The starting design was an 82-residue helical minibinder, and it had no reliable predicted position on its target, the DNA-binding domain of a bacterial 6-O-methylguanine DNA methyltransferase. All structures and outcomes below were computed, not measured, and may not reflect real binding.

Target sequence: MQNEPDIDHRIWQVVALIPEGKVATYGDIAQQAGMPGAARRVGLALKRLPKETTIPWHRIINAQGRISFPKGSASKYTQQERLEAEGVRFKTNGTLEIKRYRAFQ

Starting binder sequence: LTQEEKDEIEFFMSLVKDNAIDNYTYLSEEDALSKAREDMEELMDEFREKYGEGSEEVEEFLQKNFDENYDDFREYYRENMQ

Folding the sequences together gives this model.
């Protein structure tokens, strides 16, 4: 069984593979990291990222095509702005069409 | 509860819902809902320990987030798996 730091780094390496203009769900990342069903663990690993990270955490969205950060938070605004600059479009209801932008098809 | 603490609760409860969407929809509705509830209740216990067991405010906020995410999962299941 891998220890916690090895698991975090495996998740981070998978996240680093998401290309610009593409997205992945937390479940996608868990599956690619060899831990299907561990979406919550992915979220925890992302909270453990250094504050000055270059890991593209902004490219991760939930299974419903939404940004998971609460409405009005700085992180939600930052994530949406970065995705839009990369060519990802959000619908009026705040969702994106996952099939169009999914990285690990 | 601070706004940051509320944001944390909402964030992780939504991830437990995501996990249920990814991994339990191949089960019957009854089994999928049971497993999703179990996962959400486990997370609620963690937040109770972190932010105050017995706090009426904490309990009310946790129950609200459970209800919202559980109902969202049930609606997702019924719309996509039946």
């Amino acid at each position: 069984m891998q220890n916690e730091p090895d698991i975090d780094h495996r998740i981070w390496q998978v996240v680093a593979l998401i290309p610009e203009g593409k997205v992945a769900t937390y479940g996608d990342i868990a599956q690619q990291a060899g831990m299907p069903g561990a979406a919550r663990r992915v979220g925890l690993a992302l909270k453990r990222l250094p504050k000055e990270t270059t890991i593209p955490w902004h490219r991760i969205i939930n299974a419903q095509g939404r940004i998971s950060f609460p409405k009005g938070s700085a992180s939600k605004y930052t994530q949406q702005e970065r995705l839009e600059a990369e060519g990802v479009r959000f619908k009026t209801n705040g969702t994106l069409e996952i099939k169009r932008y999914r990285a690990f098809q | 509860l601070t706004q940051e603490e509320k944001d944390e609760i909402e964030f992780f409860m939504s991830l437990v819902k995501d996990n249920a969407i990814d991994n339990y929809t191949y089960l019957s509705e009854e089994d999928a809902l049971s497993k999703a509830r179990e996962d959400m209740e486990e997370l609620m216990d963690e937040f109770r320990e972190k932010y105050g067991e017995g706090s009426e405010e904490v309990e009310e906020f946790l129950q609200k987030n459970f209800d919202e995410n559980y109902d969202d999962f049930r609606e997702y299941y019924r719309e996509n798996m039946q």

Each trial was built on, and compared with, the best design so far, called the incumbent.

## Trial 1: F11→L

F11, in the binder's first helix, had no contacts that could be assigned. With F11→L applied, predicted binding rose sharply. The binder took up a defined position, with L11 against target P70. Leucine's smaller, nonpolar side chain may have been easier to seat beside the proline ring in this sequence. The variant became the incumbent.

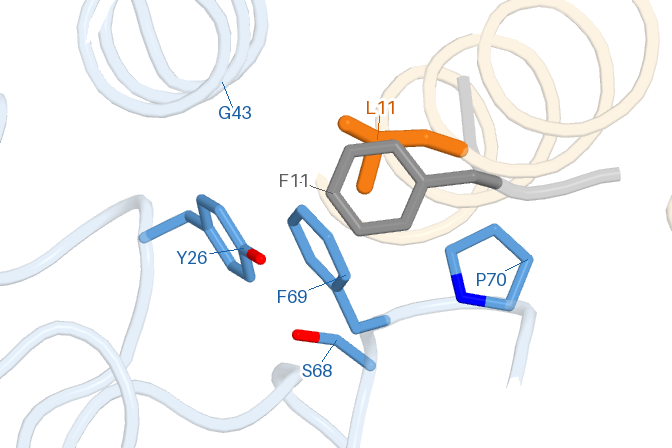
F11→L with target Y26, G43, S68, F69 and P70, showing the old side chain in gray, the new one in orange and target residues in blue. The close-ups each come from a single predicted structure, whose polar contacts are dashed; the text follows the consensus of the predictions, so the two can differ.

## Trial 2: E46→K

E46, in the binder's second helix, formed a salt bridge with target R40. The predicted verdict on E46→K was severe impairment. The binder no longer docked reliably, probably because a positive charge now faced the arginine in place of a negative one. E46 was kept.

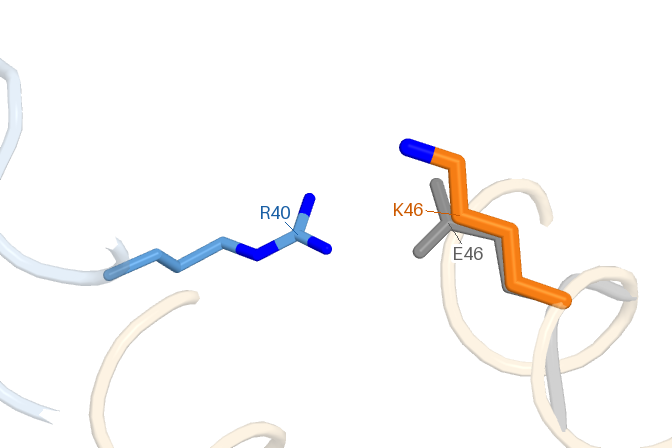
E46→K, laid onto the earlier design's pose, with target R40.

## Trial 3: D22→E

D22, in the first helix, grazed target G27 and A63. The D22→E variant's predicted engagement with the target faded markedly. Its placement became uncertain. Glutamate carries the same charge one carbon farther out, and the old, light contacts did not explain so large a loss. D22 stayed.

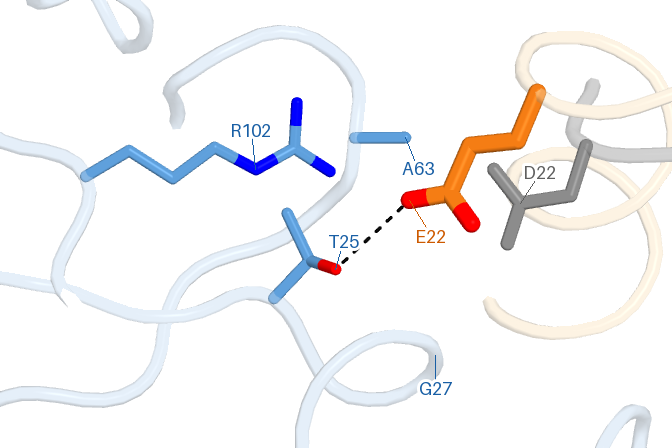
D22→E with target T25, G27, A63 and R102.

## Trial 4: S14→D

S14, in the first helix, made only faint contact with target S68. In this binder, S14→D reduced predicted binding. D14 hydrogen-bonded to target N62 and S68, while binder E8 gained a salt bridge with target K47 and binder D72 a hydrogen bond to target Q64. However, L11 left target P70 and V16 left target R40. The polar gains may not have repaid the lost packing, and the change was set aside.

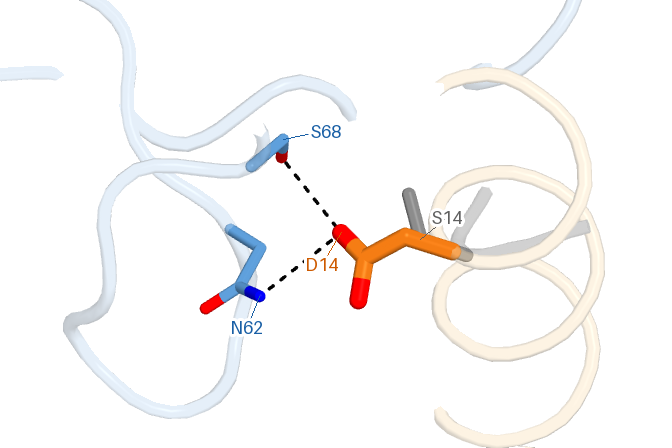
S14→D with target N62 and S68.

## Trial 5: S14→I

The same serine, at the edge of target S68, was replaced by isoleucine. With S14→I in place, the binder was predicted to fall far short of the incumbent. No dependable arrangement emerged. A branched hydrocarbon side chain probably suited the polar target loop poorly, since it could not hydrogen-bond to N62 or S68 there. S14 was retained.

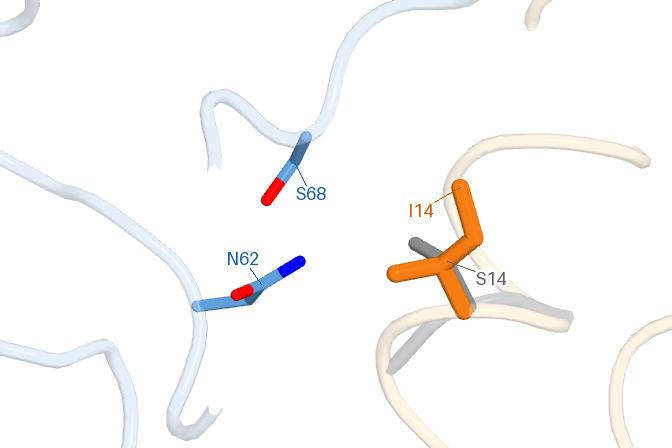
S14→I with target N62 and S68.

## Trial 6: D18→S

D18, in the first helix, lay against target N62 and A63 and hydrogen-bonded to the A63 backbone. When D18→S was applied, predicted binding dropped steeply. The binder lost its defined position. The shorter, neutral serine may have held this loop too loosely without other support, and D18 remained.

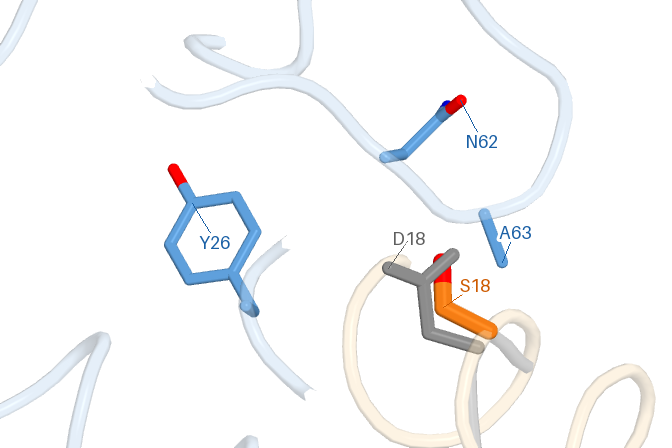
D18→S, laid onto the earlier design's pose, with target Y26, N62 and A63.

## Trial 7: F12→Y

F12, in the first helix, rested on a target helix at R40, G43, L44 and K47. For F12→Y, the computed verdict was a large impairment. Docking became unreliable. Glycine leaves room for a ring among the leucine and the hydrocarbon stems of arginine and lysine, and an added hydroxyl may have been crowded or left without a partner there. The change was rejected.

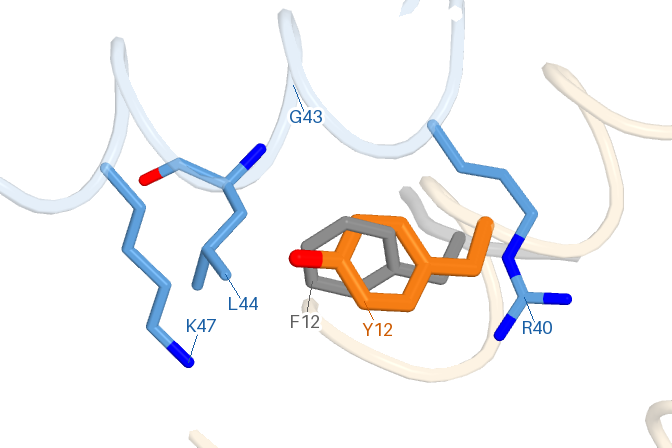
F12→Y with target R40, G43, L44 and K47.

## Trial 8: E4→D + E10→S + F12→Y

Of these first-helix residues, E4 had no lasting target contact, E10 leaned on target P70, and F12 covered the patch around target G43. The variant's predicted engagement weakened greatly. It found no settled position. F12→Y had done as much alone, so little could be inferred about the other two changes. None was kept.

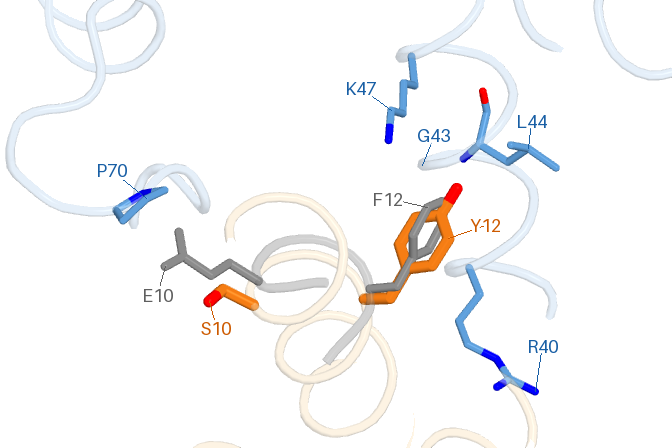
F12→Y and E10→S with target R40, G43, L44, K47 and P70.

## Trial 9: E4→M + F12→L + I21→L

E4 made no consistent contact, F12 lay along the target helix, and I21, farther down the binder's first helix, touched target A63 and Q64. Together, the three changes strongly reduced predicted binding. The complex was poorly defined. Both leucines preserved nonpolar character but altered shape, which may have spoiled the fit, although no single change could be blamed. The incumbent stood.

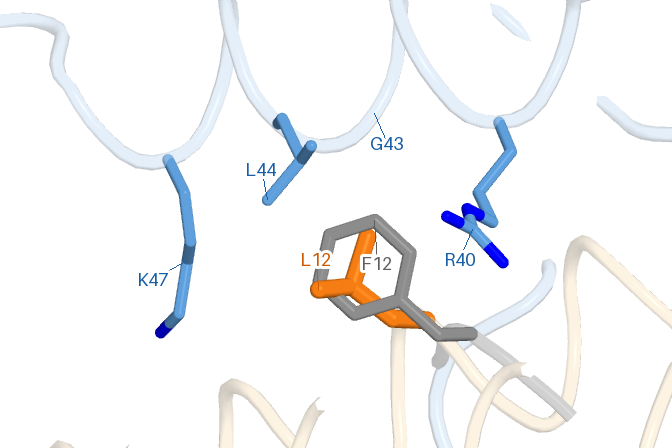
F12→L with target R40, G43, L44 and K47.

## Trial 10: D7→Q

D7, early in the first helix, sat against target K71. With D7→Q in place, the binder underperformed the incumbent by a wide predicted margin. It could not be placed with confidence. Losing a negative charge near the lysine was a plausible cause, though the pair had not formed a salt bridge. D7 was kept.

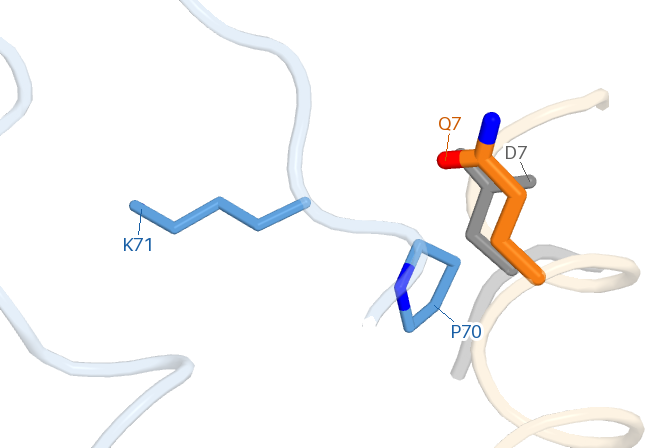
D7→Q with target P70 and K71.

## Trial 11: L43→E

L43, in the second helix, only brushed target R40. Once L43→E was applied, predicted binding went up. E43 lay against the arginine and formed a salt bridge with it. Binder N19 and N23 gained hydrogen bonds to the target backbone at A39 and G37, respectively, while V16 lost its packing against target R40. Glutamate probably helped by supplying a complementary charge that leucine lacked. This variant became the incumbent.

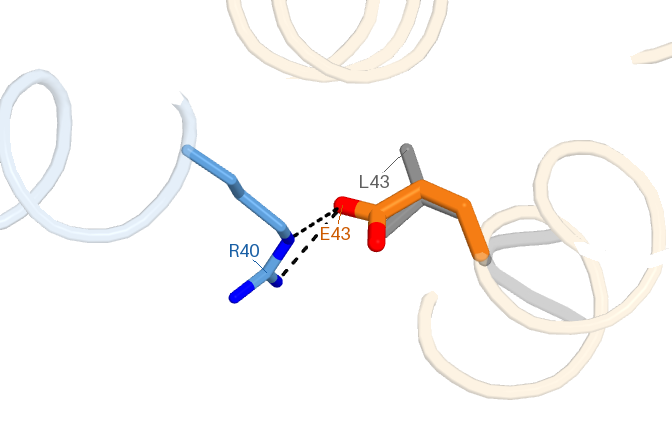
L43→E with target R40.

## Trial 12: F12→H + L15→F + V16→M

In the first helix, F12 covered the target G43 patch, L15 touched target Y26 and R40, and V16 just reached that arginine. The predicted verdict on the combination was heavy impairment. No reliable binding position remained. A more polar ring at 12 or extra bulk at 15 and 16 could have been responsible, but these were not separated. All three changes were dropped.

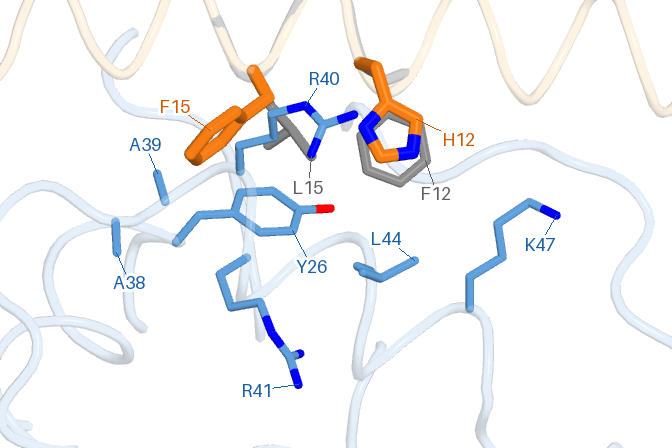
F12→H and L15→F, laid onto the earlier design's pose, with target Y26, A38, A39, R40, R41, L44 and K47.

## Trial 13: D22→E

With E43 now present, D22 lightly touched target G27 and A39. The D22→E variant's computed engagement fell off sharply. The binder stayed docked, but E22 merely skimmed target G27, and the hydrogen bonds from binder N19 and N23 to the target backbone disappeared. The longer side chain may have disturbed its neighbors without finding a partner of its own. D22 stayed.

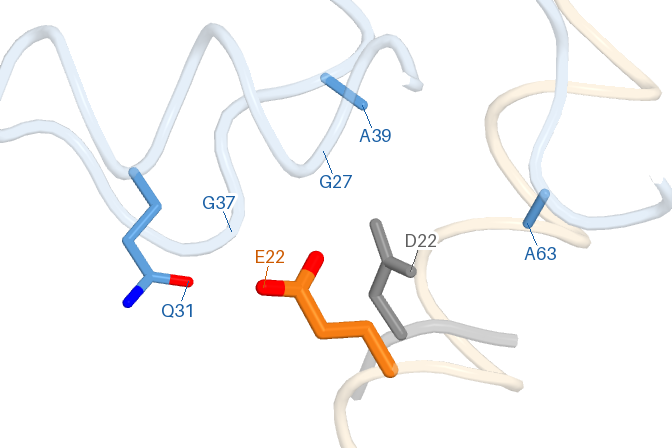
D22→E with target G27, Q31, G37, A39 and A63.

## Trial 14: F12→V

F12 still spanned target R40, G43, L44 and K47. In this binder, F12→V greatly reduced predicted binding. The docking was again uncertain. Valine is nonpolar but probably too short to cover the patch, and it favors helices less. Together with the tyrosine result, this suggested a need for phenylalanine's particular shape, and F12 was retained.

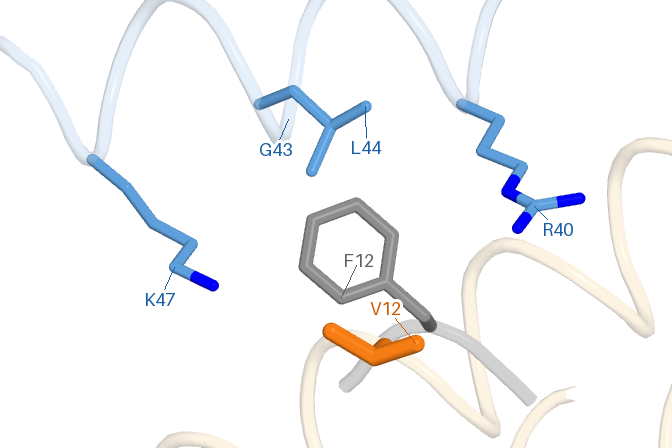
F12→V with target R40, G43, L44 and K47.

## Trial 15: L11→F

L11 lay against target F69 and P70, and this change restored the starting residue. With L11→F in place, the binder was predicted to outperform the incumbent. The ring reached target Y26, G43, K47, S68 and F69. Binder E10 came to rest on target P70, while E8 lost contact with target K47.

The new incumbent differed from the start only by L43→E. That salt bridge may have steadied the binder enough for the larger ring to fill the space between the target's helices and loop, which would explain why the preference at position 11 reversed.

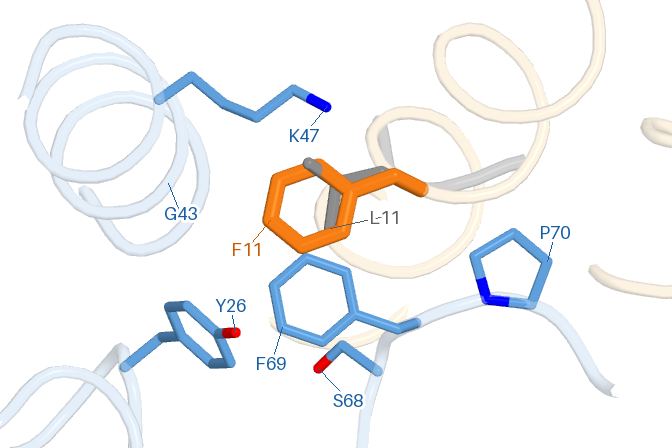
L11→F with target Y26, G43, K47, S68, F69 and P70.

## Trial 16: S14→D + D22→E + D45→S

S14 grazed target N62, D22 grazed target G27, A39 and A63, and D45, in the second helix, had no persistent target contact. When the three changes were applied, predicted binding went down.

D14 hydrogen-bonded to target N62 and S68. E22 met target A63, hydrogen-bonded to T25 and formed a salt bridge with R102, but also approached the like-charged target D28. S45 remained out of contact. Binder L15 lost its packing against target R40, and binder K17 and N19 lost hydrogen bonds to target Q64 and A39. These losses and the repulsion may have outweighed the gains, and the set was not kept.

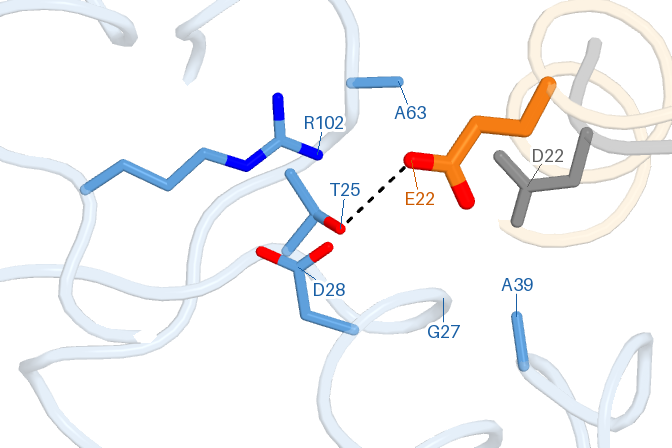
D22→E with target T25, G27, D28, A39, A63 and R102.

## Trial 17: D18→S

D18 still contacted target N62 and A63 and bonded to the A63 backbone. The predicted verdict on D18→S was pronounced impairment. S18 preserved the hydrogen bond but not the packing, while binder L15 left target R40 and N19 lost its bond to target A39. As in trial 6, serine alone seemed too small to secure this region. D18 remained.

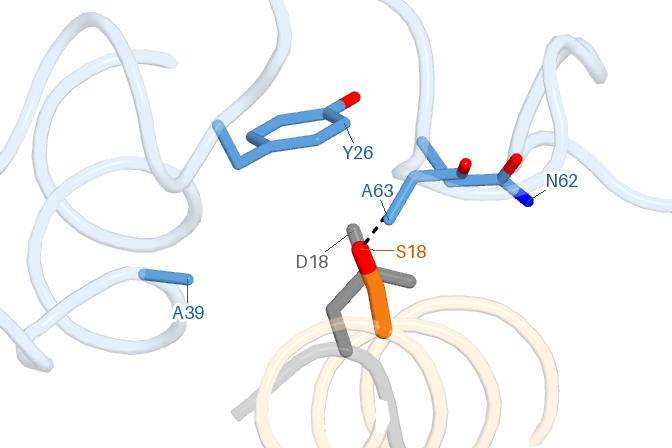
D18→S with target Y26, A39, N62 and A63.

## Trial 18: D22→E

D22 remained in marginal contact with target G27, A39 and A63, now in a binder with both F11 and E43. The D22→E variant's predicted engagement declined drastically. It had no trustworthy position, so the E22 bonds seen in trial 16 apparently depended on accompanying changes. The incumbent stood.

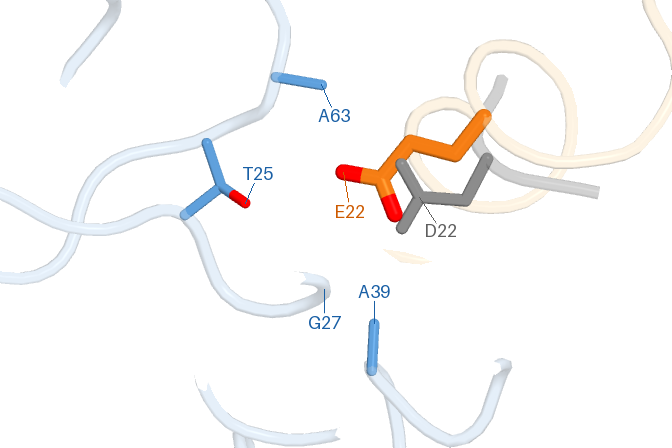
D22→E with target T25, G27, A39 and A63.

## Trial 19: S14→D + D18→S + D22→E

These residues lay on successive turns of the first helix, with S14 just reaching target N62, D18 holding target N62 and A63, and D22 skimming target G27, A39 and A63. In this binder, the three changes together boosted predicted binding.

D14 hydrogen-bonded to target N62 and S68, while S18 touched target N62 and kept the bond to the A63 backbone. E22 lay against target A63, hydrogen-bonded to T25 and the G27 backbone, and formed a salt bridge with R102, despite the nearby target D28. Binder L15 and Y76 lost their packing against target R40 and Q64, respectively, and N19 lost its bond to target A39.

Each change had lowered predicted binding when tried alone, so the gain appeared cooperative. Serine at 18 may have relieved crowding of negative charge between D14 and E22, whose bonds in turn made up for its small size. Trial 16, which retained D18, was consistent with this but also changed D45. All three changes were kept.

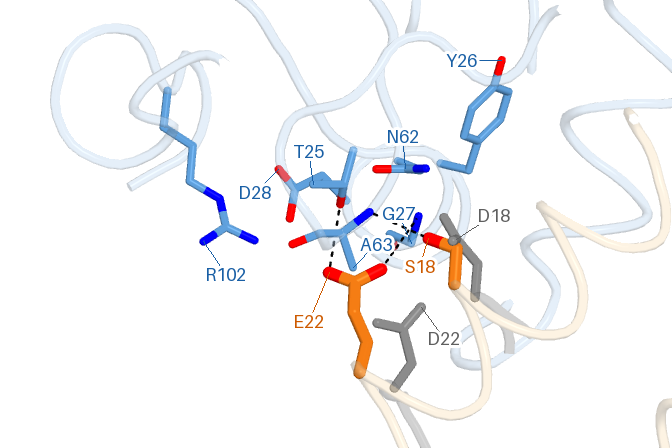
D22→E and D18→S with target T25, Y26, G27, D28, N62, A63 and R102.

## The final design and the target's preferences

The best design overall came from trial 19 and differed from the start by S14→D + D18→S + D22→E + L43→E. It had a confidently modelled interface and was predicted to bind far better than the start.

Final binder sequence: LTQEEKDEIEFFMDLVKSNAIENYTYLSEEDALSKAREDMEEEMDEFREKYGEGSEEVEEFLQKNFDENYDDFREYYRENMQ

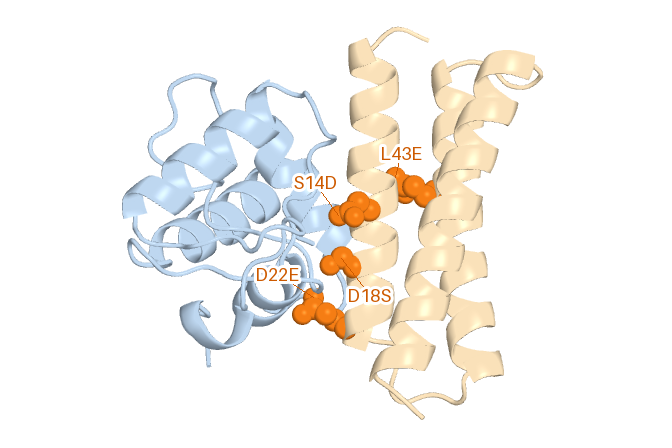
The whole final complex, with the target in pale blue, the binder in pale orange and the side chains that differ from the start as orange spheres.

The predictions favored a nonpolar core on the binder's first helix, with F12 over target R40, G43, L44 and K47, and L15 against target Y26. Position 11 favored phenylalanine near target Y26 and F69 when E43 was present, but leucine without it. On the second helix, they favored the acidic E43 and E46 facing target R40.

Along the target's loops, the favored arrangement combined an aspartate at 14 for target N62 and S68, a small polar residue at 18 for the target A63 backbone, and a glutamate at 22 long enough to reach target T25 and R102. Binder D7 and E10 bordered target P70, while K17 and I21 met target Q64.

The predictions argued against replacing F12, putting a positive charge at 46, neutralizing D7 or placing a branched nonpolar residue at 14. They also argued against making the changes at 14, 18 and 22 piecemeal, since these improved predicted binding only as a set.